The target is a TfoX/Sxy family protein from Actinomycetes, possibly a single domain of it.

Target sequence: MAYDEVLADRVREQLEPEGVAAKKMFGGITFMLQGNALANVYEEGLMVRVGPDGMDDALARPGARPFVFRGKEQKGWVVLAEEILDDDVLEDWLTWAMEVTAELPPK

Starting nanobody, numbered sequentially along the chain: QVKLQQSGGGLVQPGGSLRLSCAASESTFNSLLLGWYRQAPGNQRELVATIYRSGGLIYADSVKGRFTISRDNAKNTVYLQMNNLEPGDTAVYYCNLFNREDPYSSRRYWGQGTQVTVSS

The predicted pose of the binder on its target:
Amino acid sequence: MAYDEVLADRVREQLEPEGVAAKKMFGGITFMLQGNALANVYEEGLMVRVGPDGMDDALARPGARPFVFRGKEQKGWVVLAEEILDDDVLEDWLTWAMEVTAELPPK
Amino acid sequence: QVKLQQSGGGLVQPGGSLRLSCAASESTFNSLLLGWYRQAPGNQRELVATIYRSGGLIYADSVKGRFTISRDNAKNTVYLQMNNLEPGDTAVYYCNLFNREDPYSSRRYWGQGTQVTVSS
């Protein structure tokens, strides 16, 4: 199984100082804040949690698409292709995902 | 451009308390996060506490139960109340915030740093 290791390293470098843990899962890397997933790097893309209330705003941004797994939309998540993620854009998406995820009870 | 002015540090005995303040030159109402980091000589900068716009709070394990982050939106100020201080808390403390400057642009701003020294 392959995932974009360079993208995963970029995400880890931004998130590790913020108290986010990385966990290998089948075929990818999941980033966890207080036990809740906020982002996942899988294959060629980055999935980020924006929550159901954040979907309209997220999908209005360039390059964001609904996350679809086995034909089913994963509400509250968007997929971002690596080619649209310069460092500032990546930091903005990850910071937003952290804000949303920080509302969730710790697991 | 946001400017962050820190105050409140100093020398304190073990077991003592300090309150750090960080005043922003502009409104922090839409800042996605406000945070405190610290750096001791020879170490990398480390997270102390973060308060997100959503109200979510994150603390480093080493300060849980002793430190409290809070914000006062009317004063555009973030605080760090530090109780039961230990020599291991000695560091330069930096506040920061993460702002969106327009709908698709973001910026992180750092304060100038405040020395906290815990020594008997």

Structures and outcomes are all computed, with each effect judged by a prediction model's interface score and nothing measured in a lab.

## Phe98 to Arg

Changing the binder's Phe98 to Arg, in CDR3, gives a mutant inferior by the score to the starting design, which remains the reference. Phe98 lies against target Glu91, Asp92 and Thr95. Arginine might seem suited to these acidic neighbours, but the model cannot place the mutant reliably, perhaps because the long side chain fits poorly.

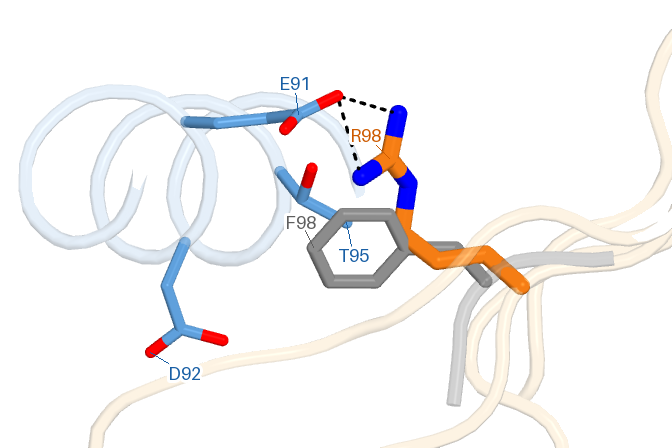
Phe98 to Arg, with the old side chain gray, the new one orange, and target Glu91, Asp92 and Thr95 blue. Each close-up shows one of several predicted models, with close polar atoms joined by dashes; only those that persist from model to model count as bonds in the text.

## Phe98 to Gln

At the same binder position, Phe98 to Gln is superior by the score and becomes the reference. Glutamine gives up the contact with target Asp92 but stays against Glu91 and Thr95, adding a hydrogen bond to Thr95. A neutral amide probably suits this polar helix face better than a hydrophobic ring does. Among other changes, binder Tyr104 gains a backbone hydrogen bond to target Arg61, while binder Arg53 loses its salt bridge to target Glu99.

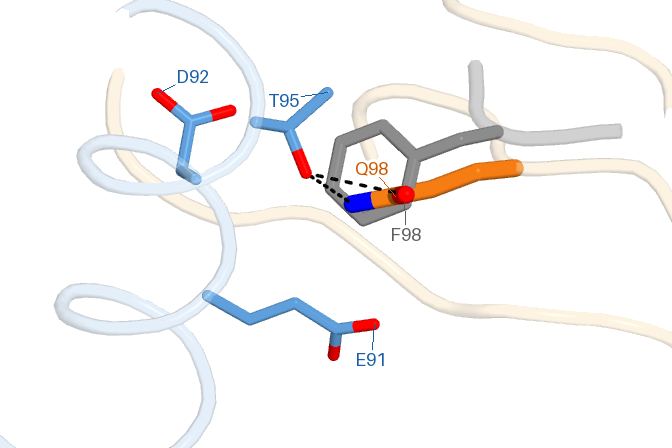
Phe98 to Gln beside target Glu91, Asp92 and Thr95.

## Arg108 to Gln

The CDR3 edit Arg108 to Gln is far inferior by the score, so the arginine stays. In the reference it forms salt bridges with target Glu18, in a loop, and Glu91, in a helix. Glutamine cannot supply that positive charge, which likely explains why the mutant has no dependable predicted pose.

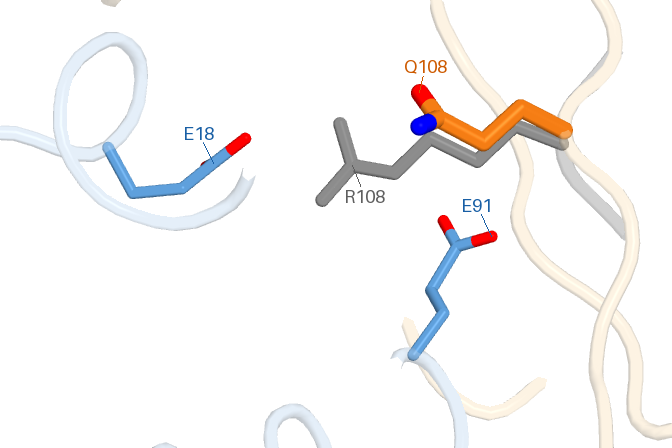
Arg108 to Gln, overlaid on the reference pose, with target Glu18 and Glu91.

## Ser105 to Pro

With Ser105 to Pro in CDR3, the mutant is far inferior by the score and is dropped. Serine rests against target Asp88, whereas the proline mutant's position on the target is uncertain. Proline restricts the backbone and removes its amide hydrogen, so it may distort this part of the loop.

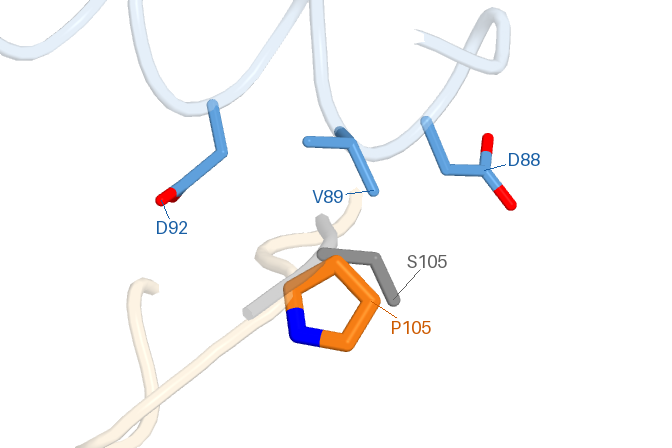
Ser105 to Pro near target Asp88, Val89 and Asp92.

## Arg100 to Ile

By the score, Arg100 to Ile in CDR3 is far inferior, and the reference is unchanged. Binder Arg100 sits near the like charge of target Arg61 but also makes a salt bridge with target Asp92. Isoleucine removes the charge behind both, and no convincing complex is predicted. The salt bridge seems to be worth more than the repulsion costs.

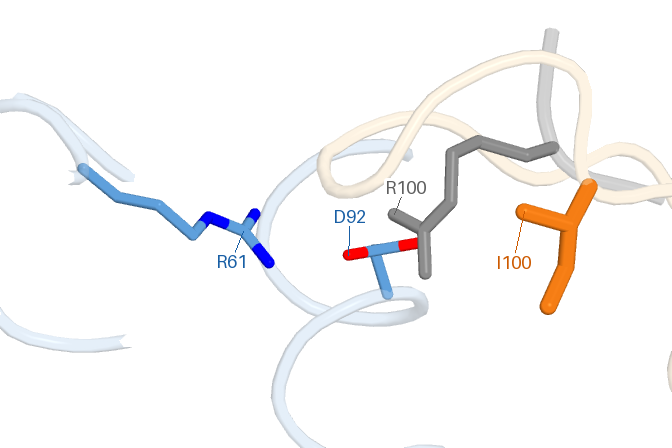
Arg100 to Ile, superimposed on the reference pose, with target Arg61 and Asp92.

## Leu32 to Arg

In CDR1, Leu32 to Arg is inferior by the score and is not kept. Leucine contacts target Thr95. Arginine retains that contact, reaches target Trp96 and forms a salt bridge with Asp92. However, binder Ser54 loses a hydrogen bond to target Glu99, and binder Gln98 no longer packs against target Glu91. These losses may outweigh the new charge pair.

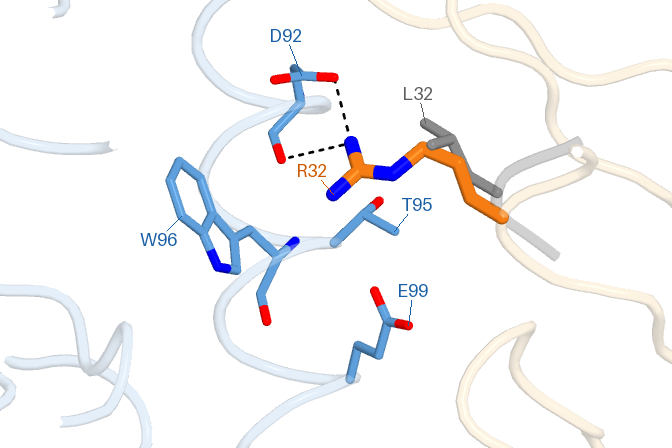
Leu32 to Arg among target Asp92, Thr95, Trp96 and Glu99.

## Ser106 to Gly

Editing Ser106 to Gly in CDR3 leaves the binder far inferior by the score, so serine is retained. Ser106 sits against target Asp92, and with glycine the model finds no trustworthy placement. Losing the small side chain could both remove that contact and loosen the loop.

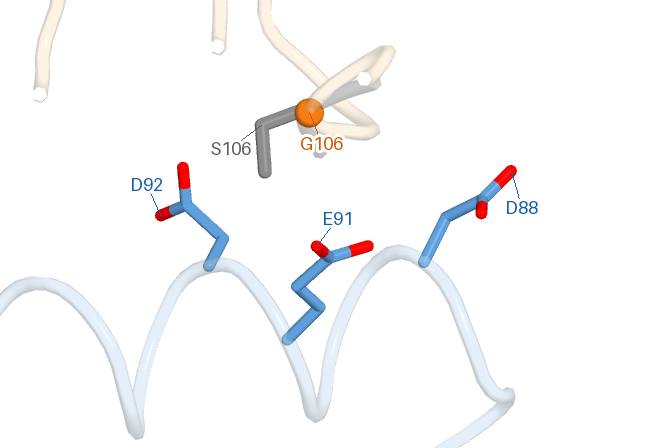
Ser106 to Gly, laid over the reference pose, with target Asp88, Glu91 and Asp92.

## Ser106 to Asn

The binder's Ser106 to Asn is also far inferior by the score and is discarded. Asparagine puts a larger polar group where serine meets target Asp92, and the predicted pose is again unreliable. Taken with glycine, this suggests that the position needs something close to serine's size as well as its polarity.

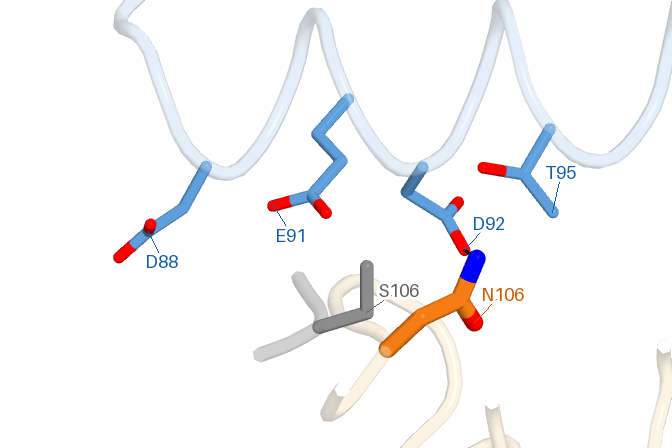
Ser106 to Asn alongside target Asp88, Glu91, Asp92 and Thr95.

## Gly56 to Ala

In CDR2, Gly56 to Ala is superior by the score, and Ala56 joins Gln98 in the reference. Glycine has no consistent contact with the target, while alanine's methyl group rests on target Ala102. The gain plausibly comes from this small hydrophobic contact, and a less flexible backbone may also help.

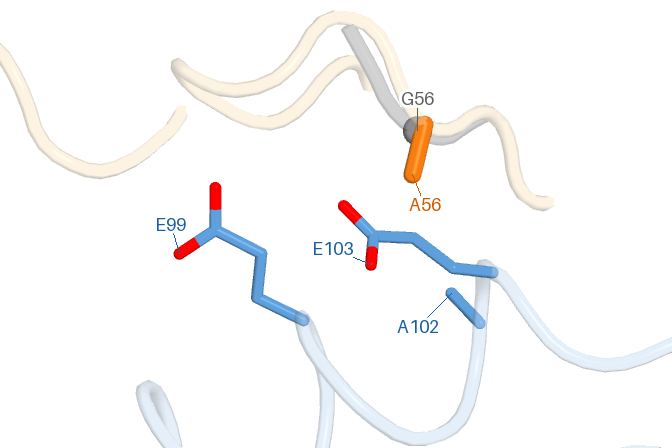
Gly56 to Ala near target Glu99, Ala102 and Glu103.

## Gln98 to Arg

Against the updated reference, the binder's Gln98 to Arg is far inferior by the score and is rejected. Like glutamine, arginine contacts target Glu91 and Thr95 and hydrogen bonds to Thr95, and it adds a salt bridge with Glu91. But the binder shifts on the target, and its Ser54 loses both hydrogen bonds and its packing with target Glu99. Making room for arginine appears to cost contacts in CDR2, consistent with its earlier result here.

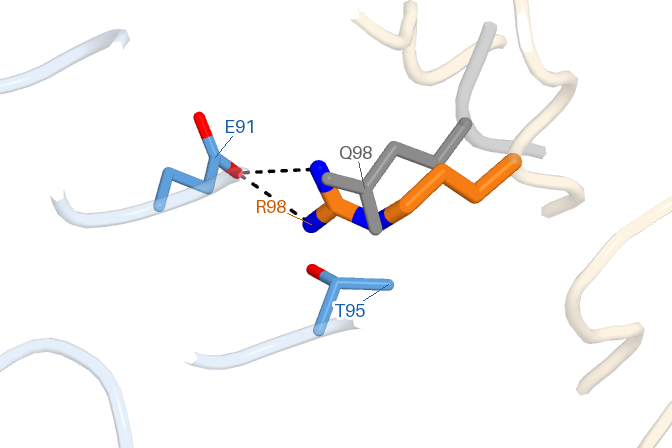
Gln98 to Arg with target Glu91 and Thr95.

## Leu33 to Ile

The mutant with Leu33 to Ile in the binder's CDR1 is inferior by the score, so leucine stays. Leucine only grazes target Thr95, and isoleucine brushes Thr95 and Glu99. Binder Arg53 regains its salt bridge to target Glu99, among other gains, but binder Ser54 loses its hydrogen bonds and packing there. Isoleucine branches closer to the backbone and may act indirectly by nudging CDR2.

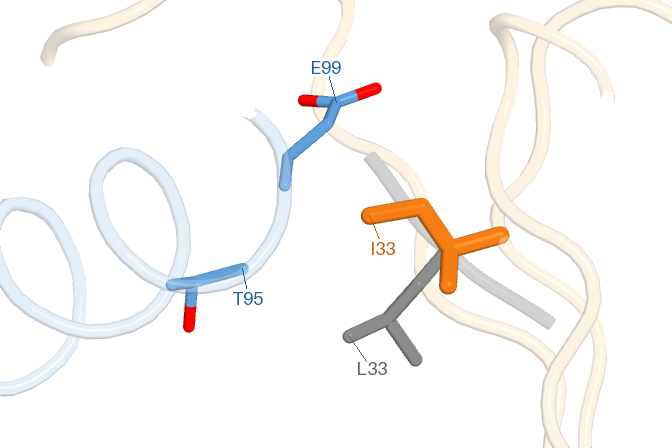
Binder Leu33 to Ile beside target Thr95 and Glu99.

## Gln98 to Val

By the score, Gln98 to Val in CDR3 is inferior, and the reference keeps glutamine. Valine is shorter and nonpolar, so it scarcely reaches target Glu91 and Thr95 and loses the hydrogen bond to Thr95. A hydrogen bond gained between binder Ser106 and target Asp92 apparently does not compensate.

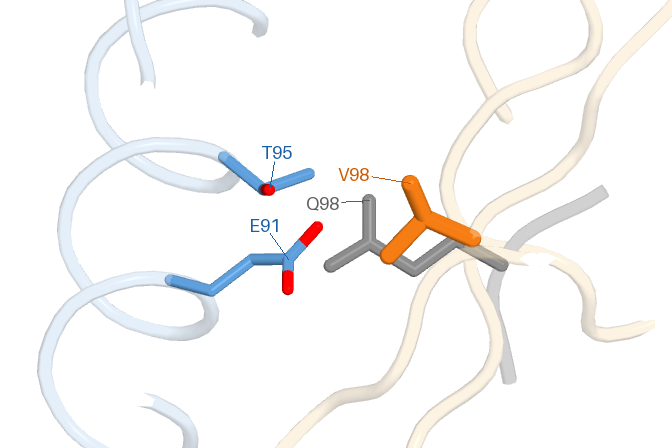
Gln98 to Val facing target Glu91 and Thr95.

## Tyr52 to Asp

The CDR2 edit Tyr52 to Asp is far inferior by the score and is set aside. Tyrosine covers target Met98, Glu99 and Ala102, while the aspartate mutant cannot be placed with confidence. The likely causes are the lost aromatic surface and a negative charge brought near target Glu99.

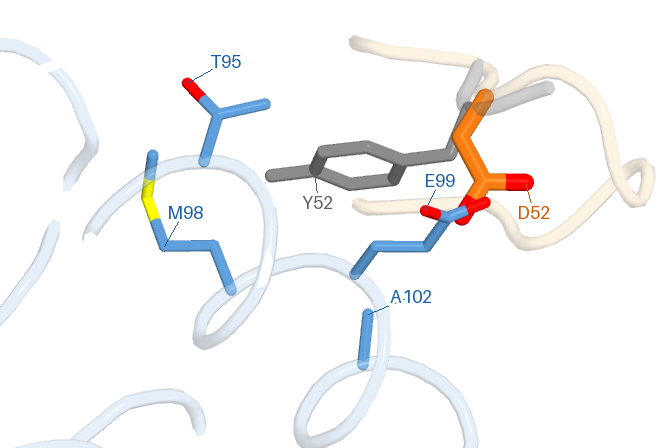
Tyr52 to Asp, overlaid on the reference pose, with target Thr95, Met98, Glu99 and Ala102.

## Ser105 to Asn

Changing Ser105 to Asn in CDR3 is inferior by the score, leaving the reference as it is. Serine here touches both target Asp88 and Val89. Asparagine stays against Asp88 and hydrogen bonds to the Val89 backbone, but binder Ser106 loses its main-chain hydrogen bond with target Asp88. As with proline, replacing this serine may disturb how the loop lies.

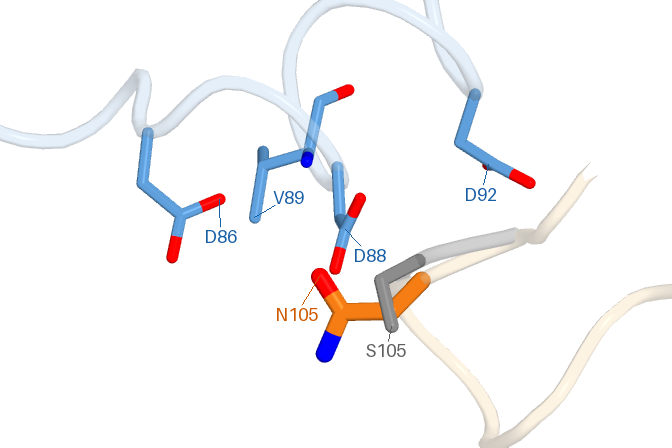
Ser105 to Asn near target Asp86, Asp88, Val89 and Asp92.

## Tyr52 to Phe

With Tyr52 to Phe in CDR2, the mutant is superior by the score and becomes the reference. The ring still lies on target Met98 and Glu99, and trades contact with Ala102 for Thr95. Together with the aspartate result, this suggests that the ring provides the useful packing and may seat better without its hydroxyl.

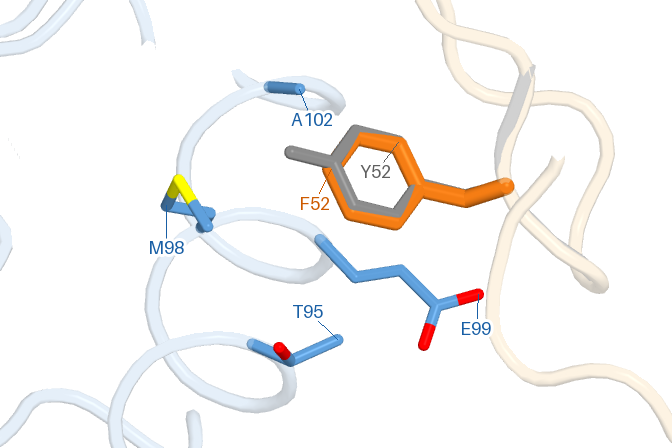
Tyr52 to Phe beside target Thr95, Met98, Glu99 and Ala102.

## Ser106 to Arg

In CDR3, Ser106 to Arg is far inferior by the score and is not carried forward. Serine touches target Asp92 and shares a main-chain hydrogen bond with Asp88. Arginine loses that bond, forms a salt bridge with Asp92 and leans on target Thr95. It may crowd out other residues, since binder Leu32 loses its packing on Thr95 and binder Gln98 its hydrogen bond there. Binder Ser54 also stops packing against target Glu99.

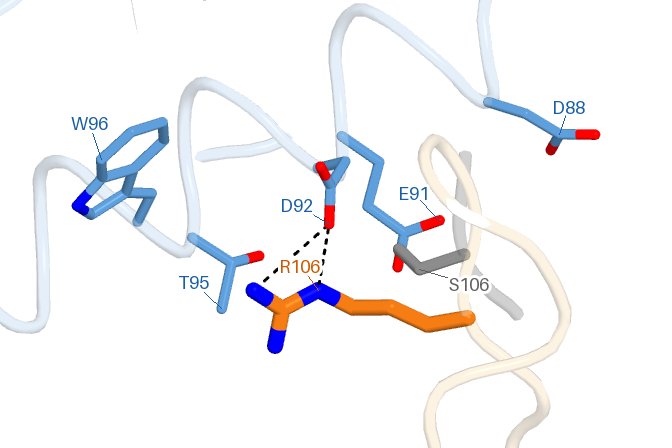
Ser106 to Arg among target Asp88, Glu91, Asp92, Thr95 and Trp96.

## The resulting design and what the target favors

The best design combines Phe98 to Gln, Gly56 to Ala and Tyr52 to Phe. It is far superior by the score to the starting nanobody, and its interface is predicted with confidence.

Final sequence: QVKLQQSGGGLVQPGGSLRLSCAASESTFNSLLLGWYRQAPGNQRELVATIFRSGALIYADSVKGRFTISRDNAKNTVYLQMNNLEPGDTAVYYCNLQNREDPYSSRRYWGQGTQVTVSS

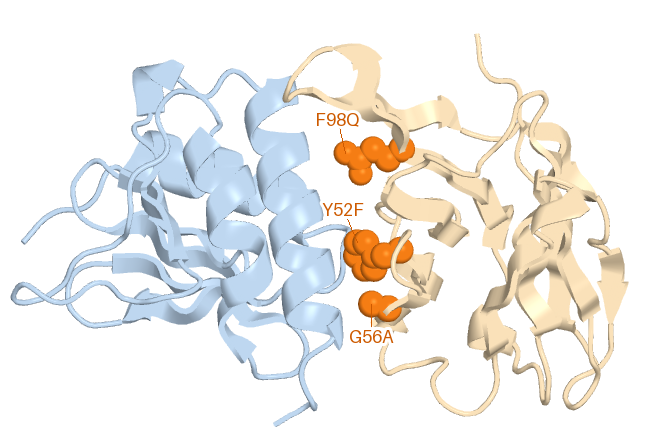
The whole final complex, with the target pale blue, the binder pale orange and the side chains changed from the start as orange spheres.

The predictions favor a binder that meets this acidic, mostly helical surface with positive charge at particular positions: Arg100 for target Asp92, and Arg108 for target Glu18 and Glu91. Framework residues Tyr37 and Leu47 also contact target Glu18, though neither is varied here.

Around target Thr95, the preferred binder residues are Leu32 and, at 98, a neutral side chain long enough to hydrogen bond, as glutamine is. In CDR2, the predictions favor a plain aromatic ring at 52, a methyl group at 56 against target Ala102, and undisturbed hydrogen bonds from Ser54 to target Glu99. In CDR3, the small serines at 105 and 106, next to target Asp88, outperform every replacement tried.

The predictions disfavor an acid at binder position 52, isoleucine at 33, valine at 98, and extra arginines at 32, 98 or 106. Each of those arginines can form a modelled salt bridge, yet each comes with lost contacts elsewhere and is inferior by the score.